Researcher: The target is the Inhibitor I9 domain-containing protein from Capnocytophaga.

Target sequence: MNKFFLISIGLMLFSCKTLQKKVEQRDTDTLILLYEAATPTASLKKEFAKYGAEILYEYKNINGFAIRIPKEKSLEQAKTHFSKVKGVLSVEKDEKVEINQ

Starting minibinder sequence: NPPSPIYNYALRLIARLEREKGLTEEQALQLVEGLAQRFAEEAKKSGATREEIREAKEVLRETMEKIVMQKFGSEEAVERVREIVREELKGL

Here is the predicted structure of the unmutated complex.
Amino acid sequence: MNKFFLISIGLMLFSCKTLQKKVEQRDTDTLILLYEAATPTASLKKEFAKYGAEILYEYKNINGFAIRIPKEKSLEQAKTHFSKVKGVLSVEKDEKVEINQ
Amino acid sequence: NPPSPIYNYALRLIARLEREKGLTEEQALQLVEGLAQRFAEEAKKSGATREEIREAKEVLRETMEKIVMQKFGSEEAVERVREIVREELKGL
């Protein structure tokens, strides 16, 4: 079990430093998208590019992608948008799983 | 029907295993164990039905075995994955 670490302690470096500690497990800008096996992934990649979403990883064993949504766009709107794309089975936030040790 | 929440959680745990690079076989087996423990914890608090849990357990086991075989080409490692998942999830 455990690991550690979160280090959000840098909050007080402040003033001109908005060093919000970038927690490596920040899931608020990432969606996990699962698609039907028959879906051409090239079409999904075009949809990601049109939206400005960055492919972080392609999960070939579960027919999925991790995509990062630009900070200026709503994560909830992106989730709704991609849920309507043909071949997409589900879209969920990539919330942290605490295994990092 | 959309996949159950516990099924989607299993897929997120599998994704964690699949995206890791540079692990030794032993490190990967330690990760499998930790992920299986997280699945067990989530399943116990989830309110999921026994059938939903059974489906999620199956995809977790089957896909982690597949990933470990792909990463290491070792039937022994796959057998160890099977044993780890069985032991960690035996109370579900």

Modeller: All the structures and binding effects discussed here are predicted by computation, not measured.

Researcher: The first trial changes the binder's Glu18 to Arg and Gln70 to Ser. What happens?

Modeller: The pair is expected to reduce affinity sharply, so the starting design remains the reference. Glu18, in helix 1, lies against the target's Tyr59 and hydrogen bonds to the backbone of its Lys60 and Asn61. Gln70, in helix 3, also bonds to that Asn61. The variant has no reliable placement. Arginine is probably a poor replacement for a hydrogen bond acceptor at this loop, though either substitution could contribute.

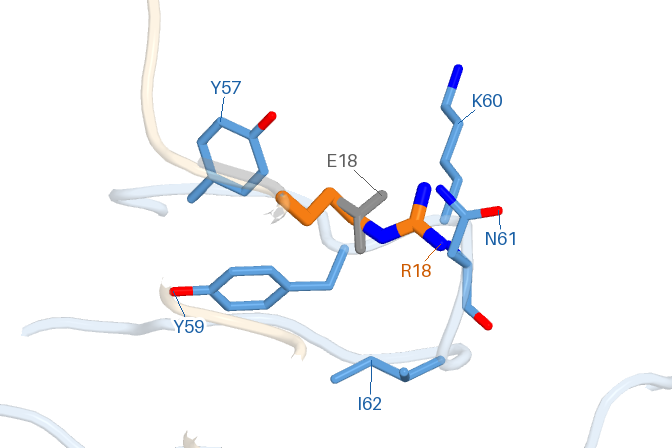
Glu18 to Arg, overlaid on the earlier pose, with the old side chain gray, the new one orange, and target residues including Tyr59, Lys60 and Asn61 blue. Only one of the repeated predictions is pictured each time, with dashes for its possible hydrogen bonds; the text follows the consensus of the predictions, so the two can differ.

Researcher: What about Arg12 to Tyr with Arg38 to Lys?

Modeller: Predicted affinity is about the same, and the reference stays. In helix 1, position 12 trades a hydrogen bond to the backbone of the target's Glu95 for packing against its Ile32. In helix 2, position 38 moves from the target's Glu98 and Ile99 to its Val97. The binder shifts, and its Leu11 and Leu13 lose touch with the target's Ile62 and Val97, respectively. Gains and losses may simply cancel.

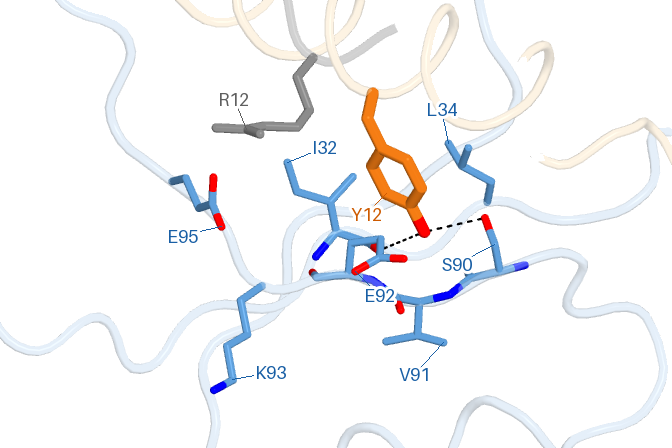
Arg12 to Tyr, beside the target's Ile32, Glu92 and Glu95.

Researcher: And Arg12 to Phe alone?

Modeller: This is expected to enhance affinity, and it becomes the reference. The bond to the target's Glu95 goes, but the ring rests on its strand residues Ile32, Leu34, Ser90 and Glu92. As the binder shifts, its Arg16 meets the target's Glu95 and Val97, and its Leu35 reaches that valine while Leu13 leaves it. A nonpolar ring plausibly covers this partly hydrophobic sheet better than a charged side chain does.

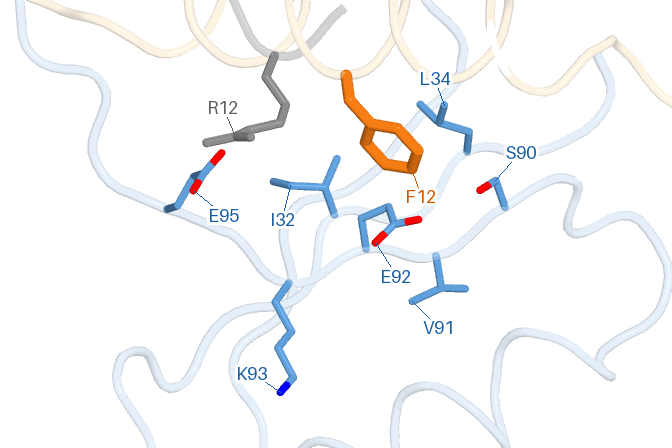
Arg12 to Phe, with the target's Ile32, Leu34, Ser90 and Glu92.

Researcher: With Phe12 in place, what do Arg16 to Lys and Glu18 to Phe do?

Modeller: By the model, this variant is far less likely to bind, and it is dropped. In the reference, Arg16 touches the target's Glu95 and Val97, while Glu18 hydrogen bonds to its Lys60 and Asn61. No trustworthy complex emerges after the change. A phenyl ring cannot make those bonds, which is a likely cause, but the effect of Lys16 is not separated out.

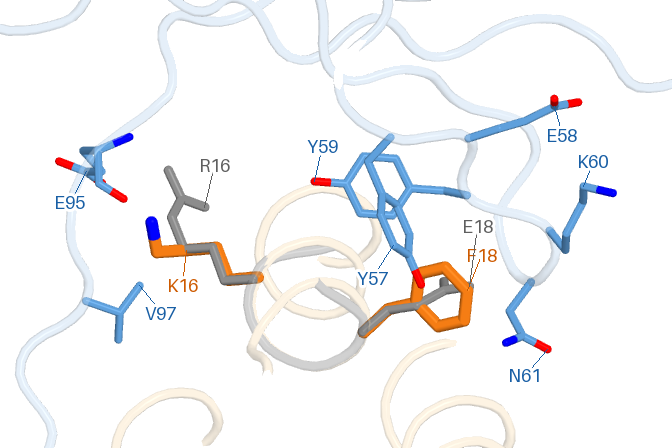
Glu18 to Phe and Arg16 to Lys, overlaid on the earlier pose near the target's Tyr59, Asn61, Glu95 and Val97.

Researcher: How does the design fare with Ala15 to Phe and Leu23 to Ile?

Modeller: It is expected to be a much weaker binder, so neither is kept. Ala15, in helix 1, sits against the target's Tyr59, and the binder's loop residue Leu23 only grazes the target's Ile99. The variant cannot be placed with confidence. A large ring may not fit where a methyl group lets the helix lie close, although Ile23 could share the blame.

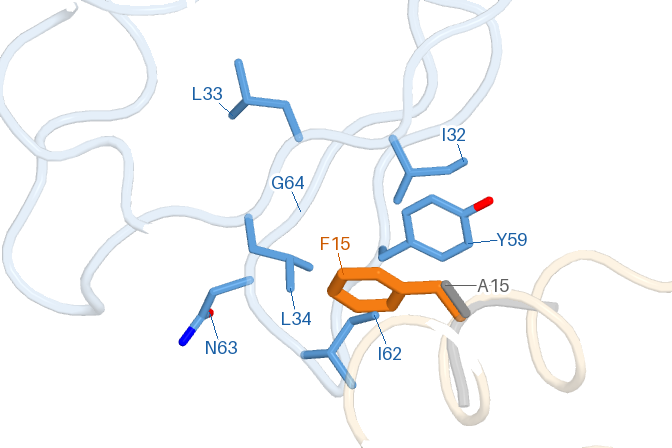
Ala15 to Phe, overlaid on the earlier pose among the target's Ile32, Leu34, Tyr59 and Ile62.

Researcher: What about Ala15 to Thr with Glu18 to Asp?

Modeller: They are predicted to be very harmful, and the reference stands. The contacts of Ala15 with the target's Tyr59, and of Glu18 with the neighboring target loop, give way to an uncertain arrangement. Threonine adds a branched, polar group in what looks like a tight spot. Aspartate keeps the charge but is shorter by a methylene, so it may not reach the loop. The trial cannot distinguish these explanations.

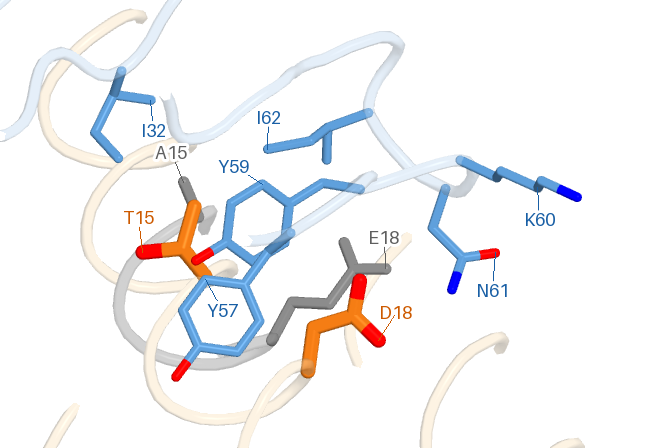
Glu18 to Asp and Ala15 to Thr, near the target's Tyr59, Lys60 and Asn61.

Researcher: What does Arg38 to Trp do?

Modeller: A large drop in affinity is expected, so Arg38 stays. In the reference it forms a salt bridge with the target's Glu95, whereas the tryptophan variant has no dependable binding position. A rigid, bulky ring may be awkward here, but the contacts do not establish the cause.

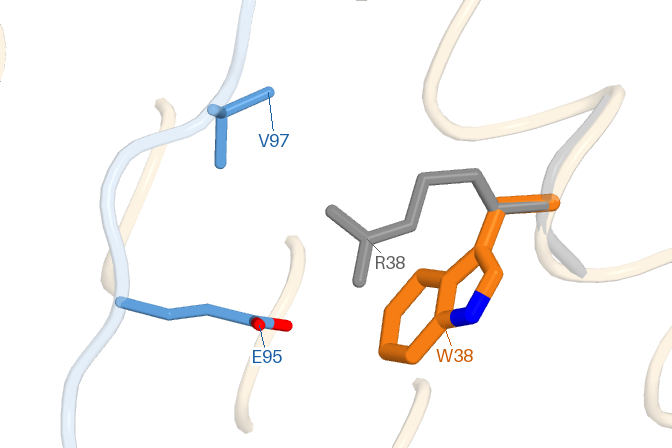
Arg38 to Trp, overlaid on the earlier pose by the target's Glu95 and Val97.

Researcher: And Phe12 to Tyr?

Modeller: That is expected to give a weaker binder, and Phe12 is retained. Tyrosine still touches the target's Ile32 and Glu92 and adds a hydrogen bond to the backbone of its Lys93, but leaves its Leu34 and Ser90. The binder's Glu18 also loses its bonds to the target loop's backbone, and Arg16 parts from the target's Val97. Accommodating the hydroxyl seems to cost more elsewhere than the new bond repays.

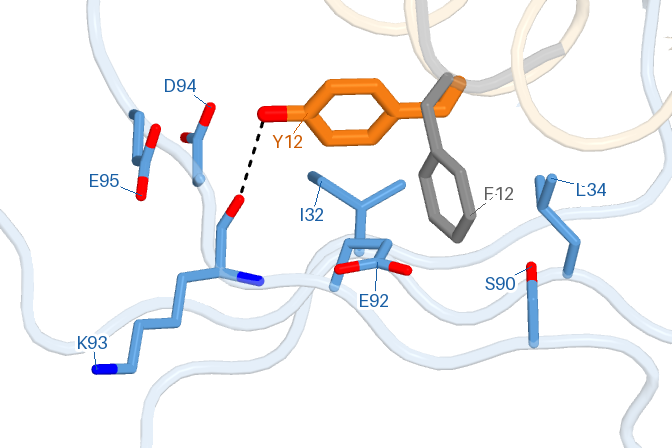
Phe12 to Tyr, with the target's Ile32, Leu34, Glu92 and Lys93.

Researcher: What happens with Leu11 to Val?

Modeller: It is predicted to be harmful and is not carried forward. From helix 1, valine touches the target's Leu34 and Ile62 just as leucine does, but the binder moves. Its Asn8 gains a hydrogen bond to the target's Ser90, while Phe12 loses the target's Leu34 and Ser90, and Arg16 loses the target's Glu95. The shorter, branched side chain may reseat the helix at the ring's expense.

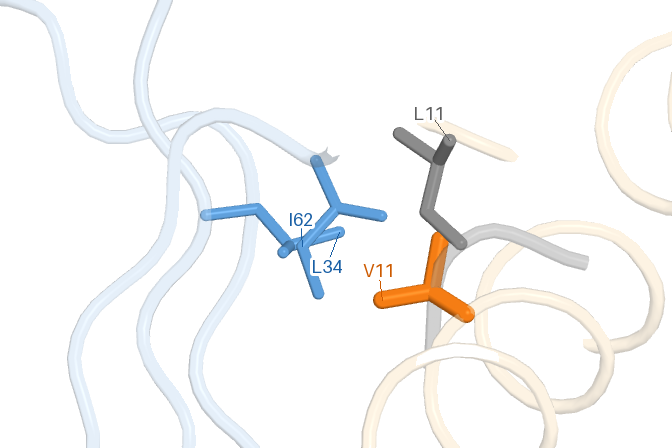
Leu11 to Val, beside the target's Leu34 and Ile62.

Researcher: How about Arg19 to Lys with Leu23 to Ala?

Modeller: The model makes binding much less likely, and both are set aside. Arg19, in helix 1, lies against the target's Tyr57 and Tyr59 and pairs with its Asp94, while Leu23 brushes the target's Ile99. The variant finds no convincing fit. Lysine keeps the charge but lacks the flat guanidinium group, which may suit a site combining rings and an acid. Trimming Leu23 could matter too.

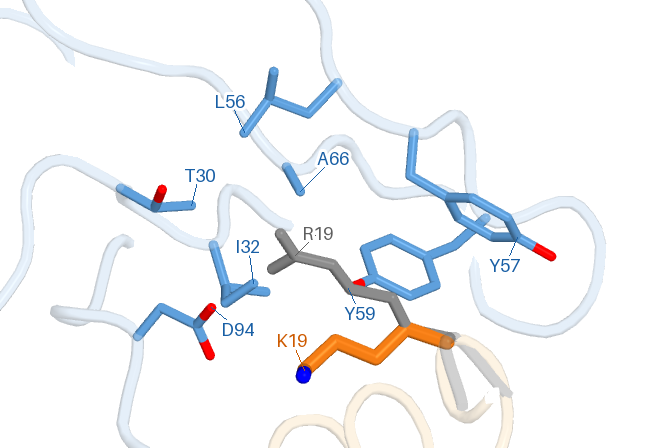
Arg19 to Lys, overlaid on the earlier pose near the target's Tyr57, Tyr59 and Asp94.

Researcher: What about Arg38 to Asn?

Modeller: It is expected to reduce affinity greatly, so the reference is unchanged. Arginine's salt bridge to the target's Glu95 has no clear replacement, since the variant's placement is uncertain. Asparagine is short, neutral and a poor helix former. Taken with tryptophan, this suggests that a long, flexible, positive side chain suits the position.

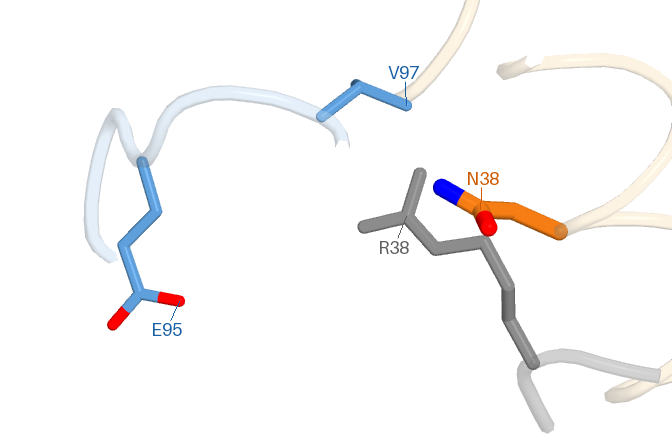
Arg38 to Asn, with the target's Glu95 and Val97.

Researcher: What does Glu42 to Arg do?

Modeller: The result is expected to be a much stronger binder, and it becomes the reference. Neither side chain at this helix 2 position touches the target consistently. Elsewhere, the binder's Asn8 gains the target's Leu34, while Leu11 and Arg16 lose the target's Ile62 and Val97, respectively. These contacts do not explain the gain. A more positive binder might complement the target's acidic residues, but that is conjecture.

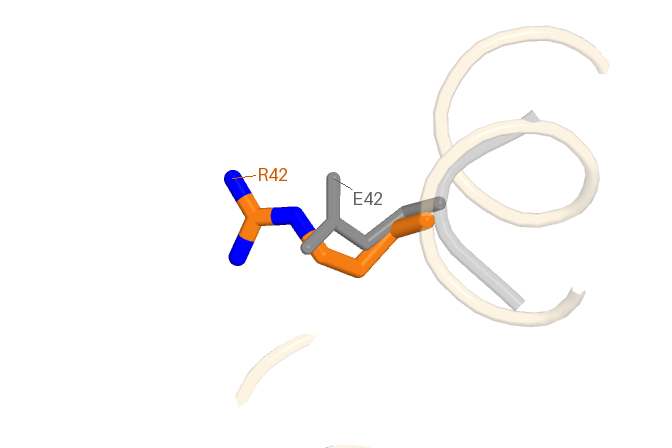
Glu42 to Arg, with no target residue near enough to be drawn.

Researcher: On the design carrying Phe12 and Arg42, what about Glu18 to Asp alone?

Modeller: It is predicted to be severely harmful, and Glu18 stays. Here glutamate hydrogen bonds to the target's Tyr57, its Asn61 and the backbone of its Lys60 and Asn61. With aspartate, no well-defined complex is predicted. Because the charge is preserved and nothing else changes, side chain length is the likely issue.

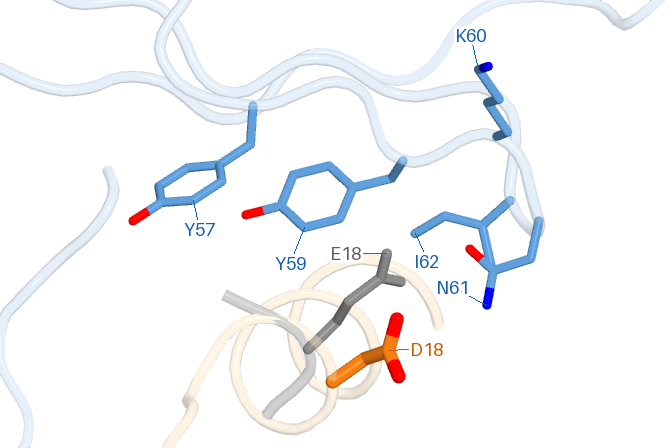
Glu18 to Asp, beside the target's Tyr57, Tyr59, Lys60 and Asn61.

Researcher: And the binder's Glu62 to Lys?

Modeller: By the model, it is less likely to bind, so it is not adopted. This helix 3 position has no lasting contact with the target before or after, and the contacts offer no explanation. It does suggest that adding positive charge is not helpful everywhere.

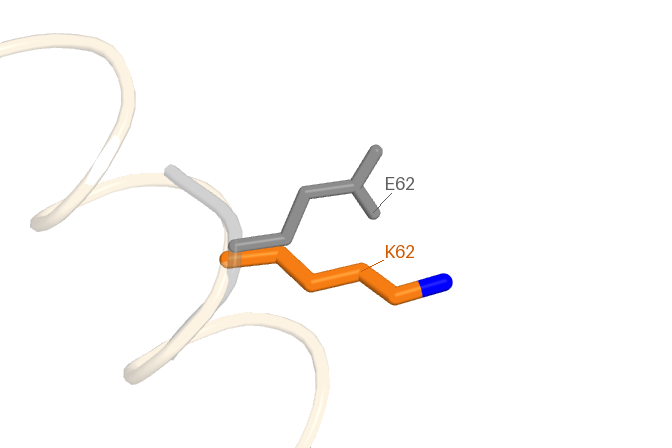
Glu62 to Lys on the binder, with no target residue close enough to show.

Researcher: What follows from Phe12 to Arg together with Arg38 to Lys?

Modeller: Affinity is expected to fall steeply, and the reference holds. Arg12 keeps the target's Ile32 and Glu92 but gives up the ring's contacts with its Leu34, Ser90 and Val91. Lys38 only skims the target's Glu95, Lys96 and Val97, without the salt bridge. The binder's Arg19 gains a hydrogen bond to the target's Tyr59. Losing the ring probably matters, given its earlier benefit alone.

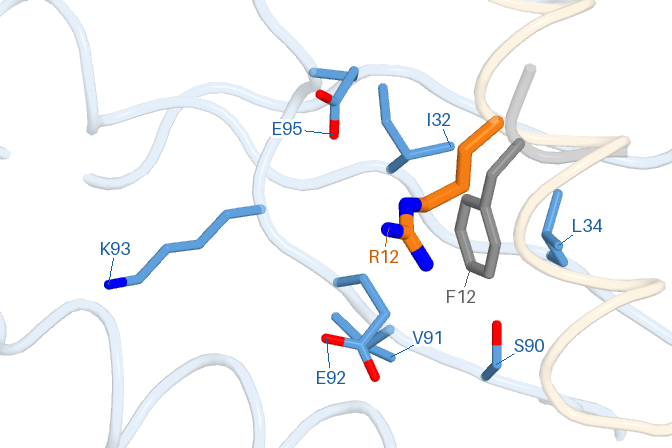
Phe12 to Arg, with the target's Ile32, Leu34, Ser90, Val91 and Glu92.

Researcher: What about Asn8 to Leu together with Arg38 to Lys?

Modeller: This pair is predicted to be helpful, and both join the reference. Position 8, in helix 1, moves from the target's Leu34 to its Leu89, making a hydrophobic contact on the sheet. Lys38 has no steady partner, so the salt bridge to the target's Glu95 appears dispensable in this design. The leucine contact may be useful, but neither substitution can be credited alone.

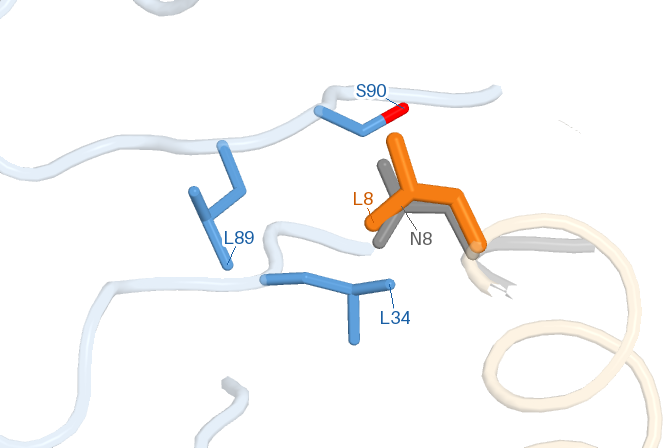
Asn8 to Leu, near the target's Leu34, Leu89 and Ser90.

Researcher: With Leu8 and Lys38 added, how does Glu18 to Asp fare?

Modeller: A far weaker binder is expected, and glutamate is kept. Aspartate makes only glancing contact with the target's Tyr57 and Tyr59, and the hydrogen bonds to its loop disappear. The binder's Thr63 and Ile67 also come away from the target's Asn61. New contacts from Ala15 and Leu31 to the target's Ile32 and Ile99 do not compensate. Again, the shorter acid seems unable to reach.

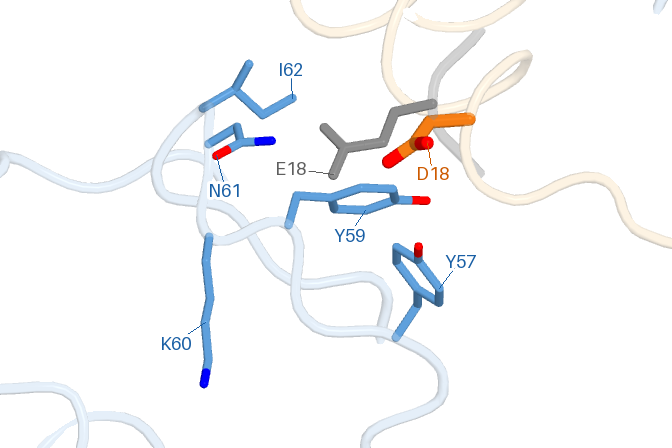
Glu18 to Asp, with the target's Tyr57, Tyr59 and Asn61.

Researcher: Which design is best overall?

Modeller: The one carrying Asn8 to Leu, Arg12 to Phe, Arg38 to Lys and Glu42 to Arg. It is expected to be a much stronger binder than the starting design, and its interface is predicted with confidence.

Its sequence: NPPSPIYLYALFLIARLEREKGLTEEQALQLVEGLAQKFAERAKKSGATREEIREAKEVLRETMEKIVMQKFGSEEAVERVREIVREELKGL

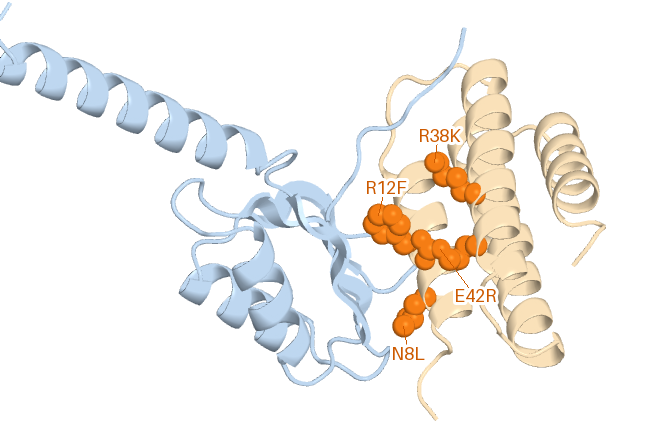
The whole final complex, with the target pale blue, the binder pale orange, and side chains that differ from the start as orange spheres.

Researcher: What does this target want from a binder?

Modeller: The predictions favor an interface carried by helix 1. They most clearly favor glutamate at 18, long enough to hydrogen bond to the target's loop at Lys60 and Asn61, and phenylalanine at 12, over the target's Ile32 and Glu92. Leucine suits position 11, against the target's Leu34. Paired trials support, less firmly, leucine at 8, a small alanine at 15 against the target's Tyr59, and arginine at 19 by its Tyr57, Tyr59 and Asp94. The binder's Thr63, Ile67 and Gln70 add contacts with the target's Asn61.

On helix 2, the predictions favor arginine or lysine at 38 and arginine at 42, even without steady contact. They argue against shortening Glu18 or Leu11, tyrosine or arginine at 12, tryptophan or asparagine at 38, lysine at the binder's position 62 and, more tentatively, extra bulk at 15.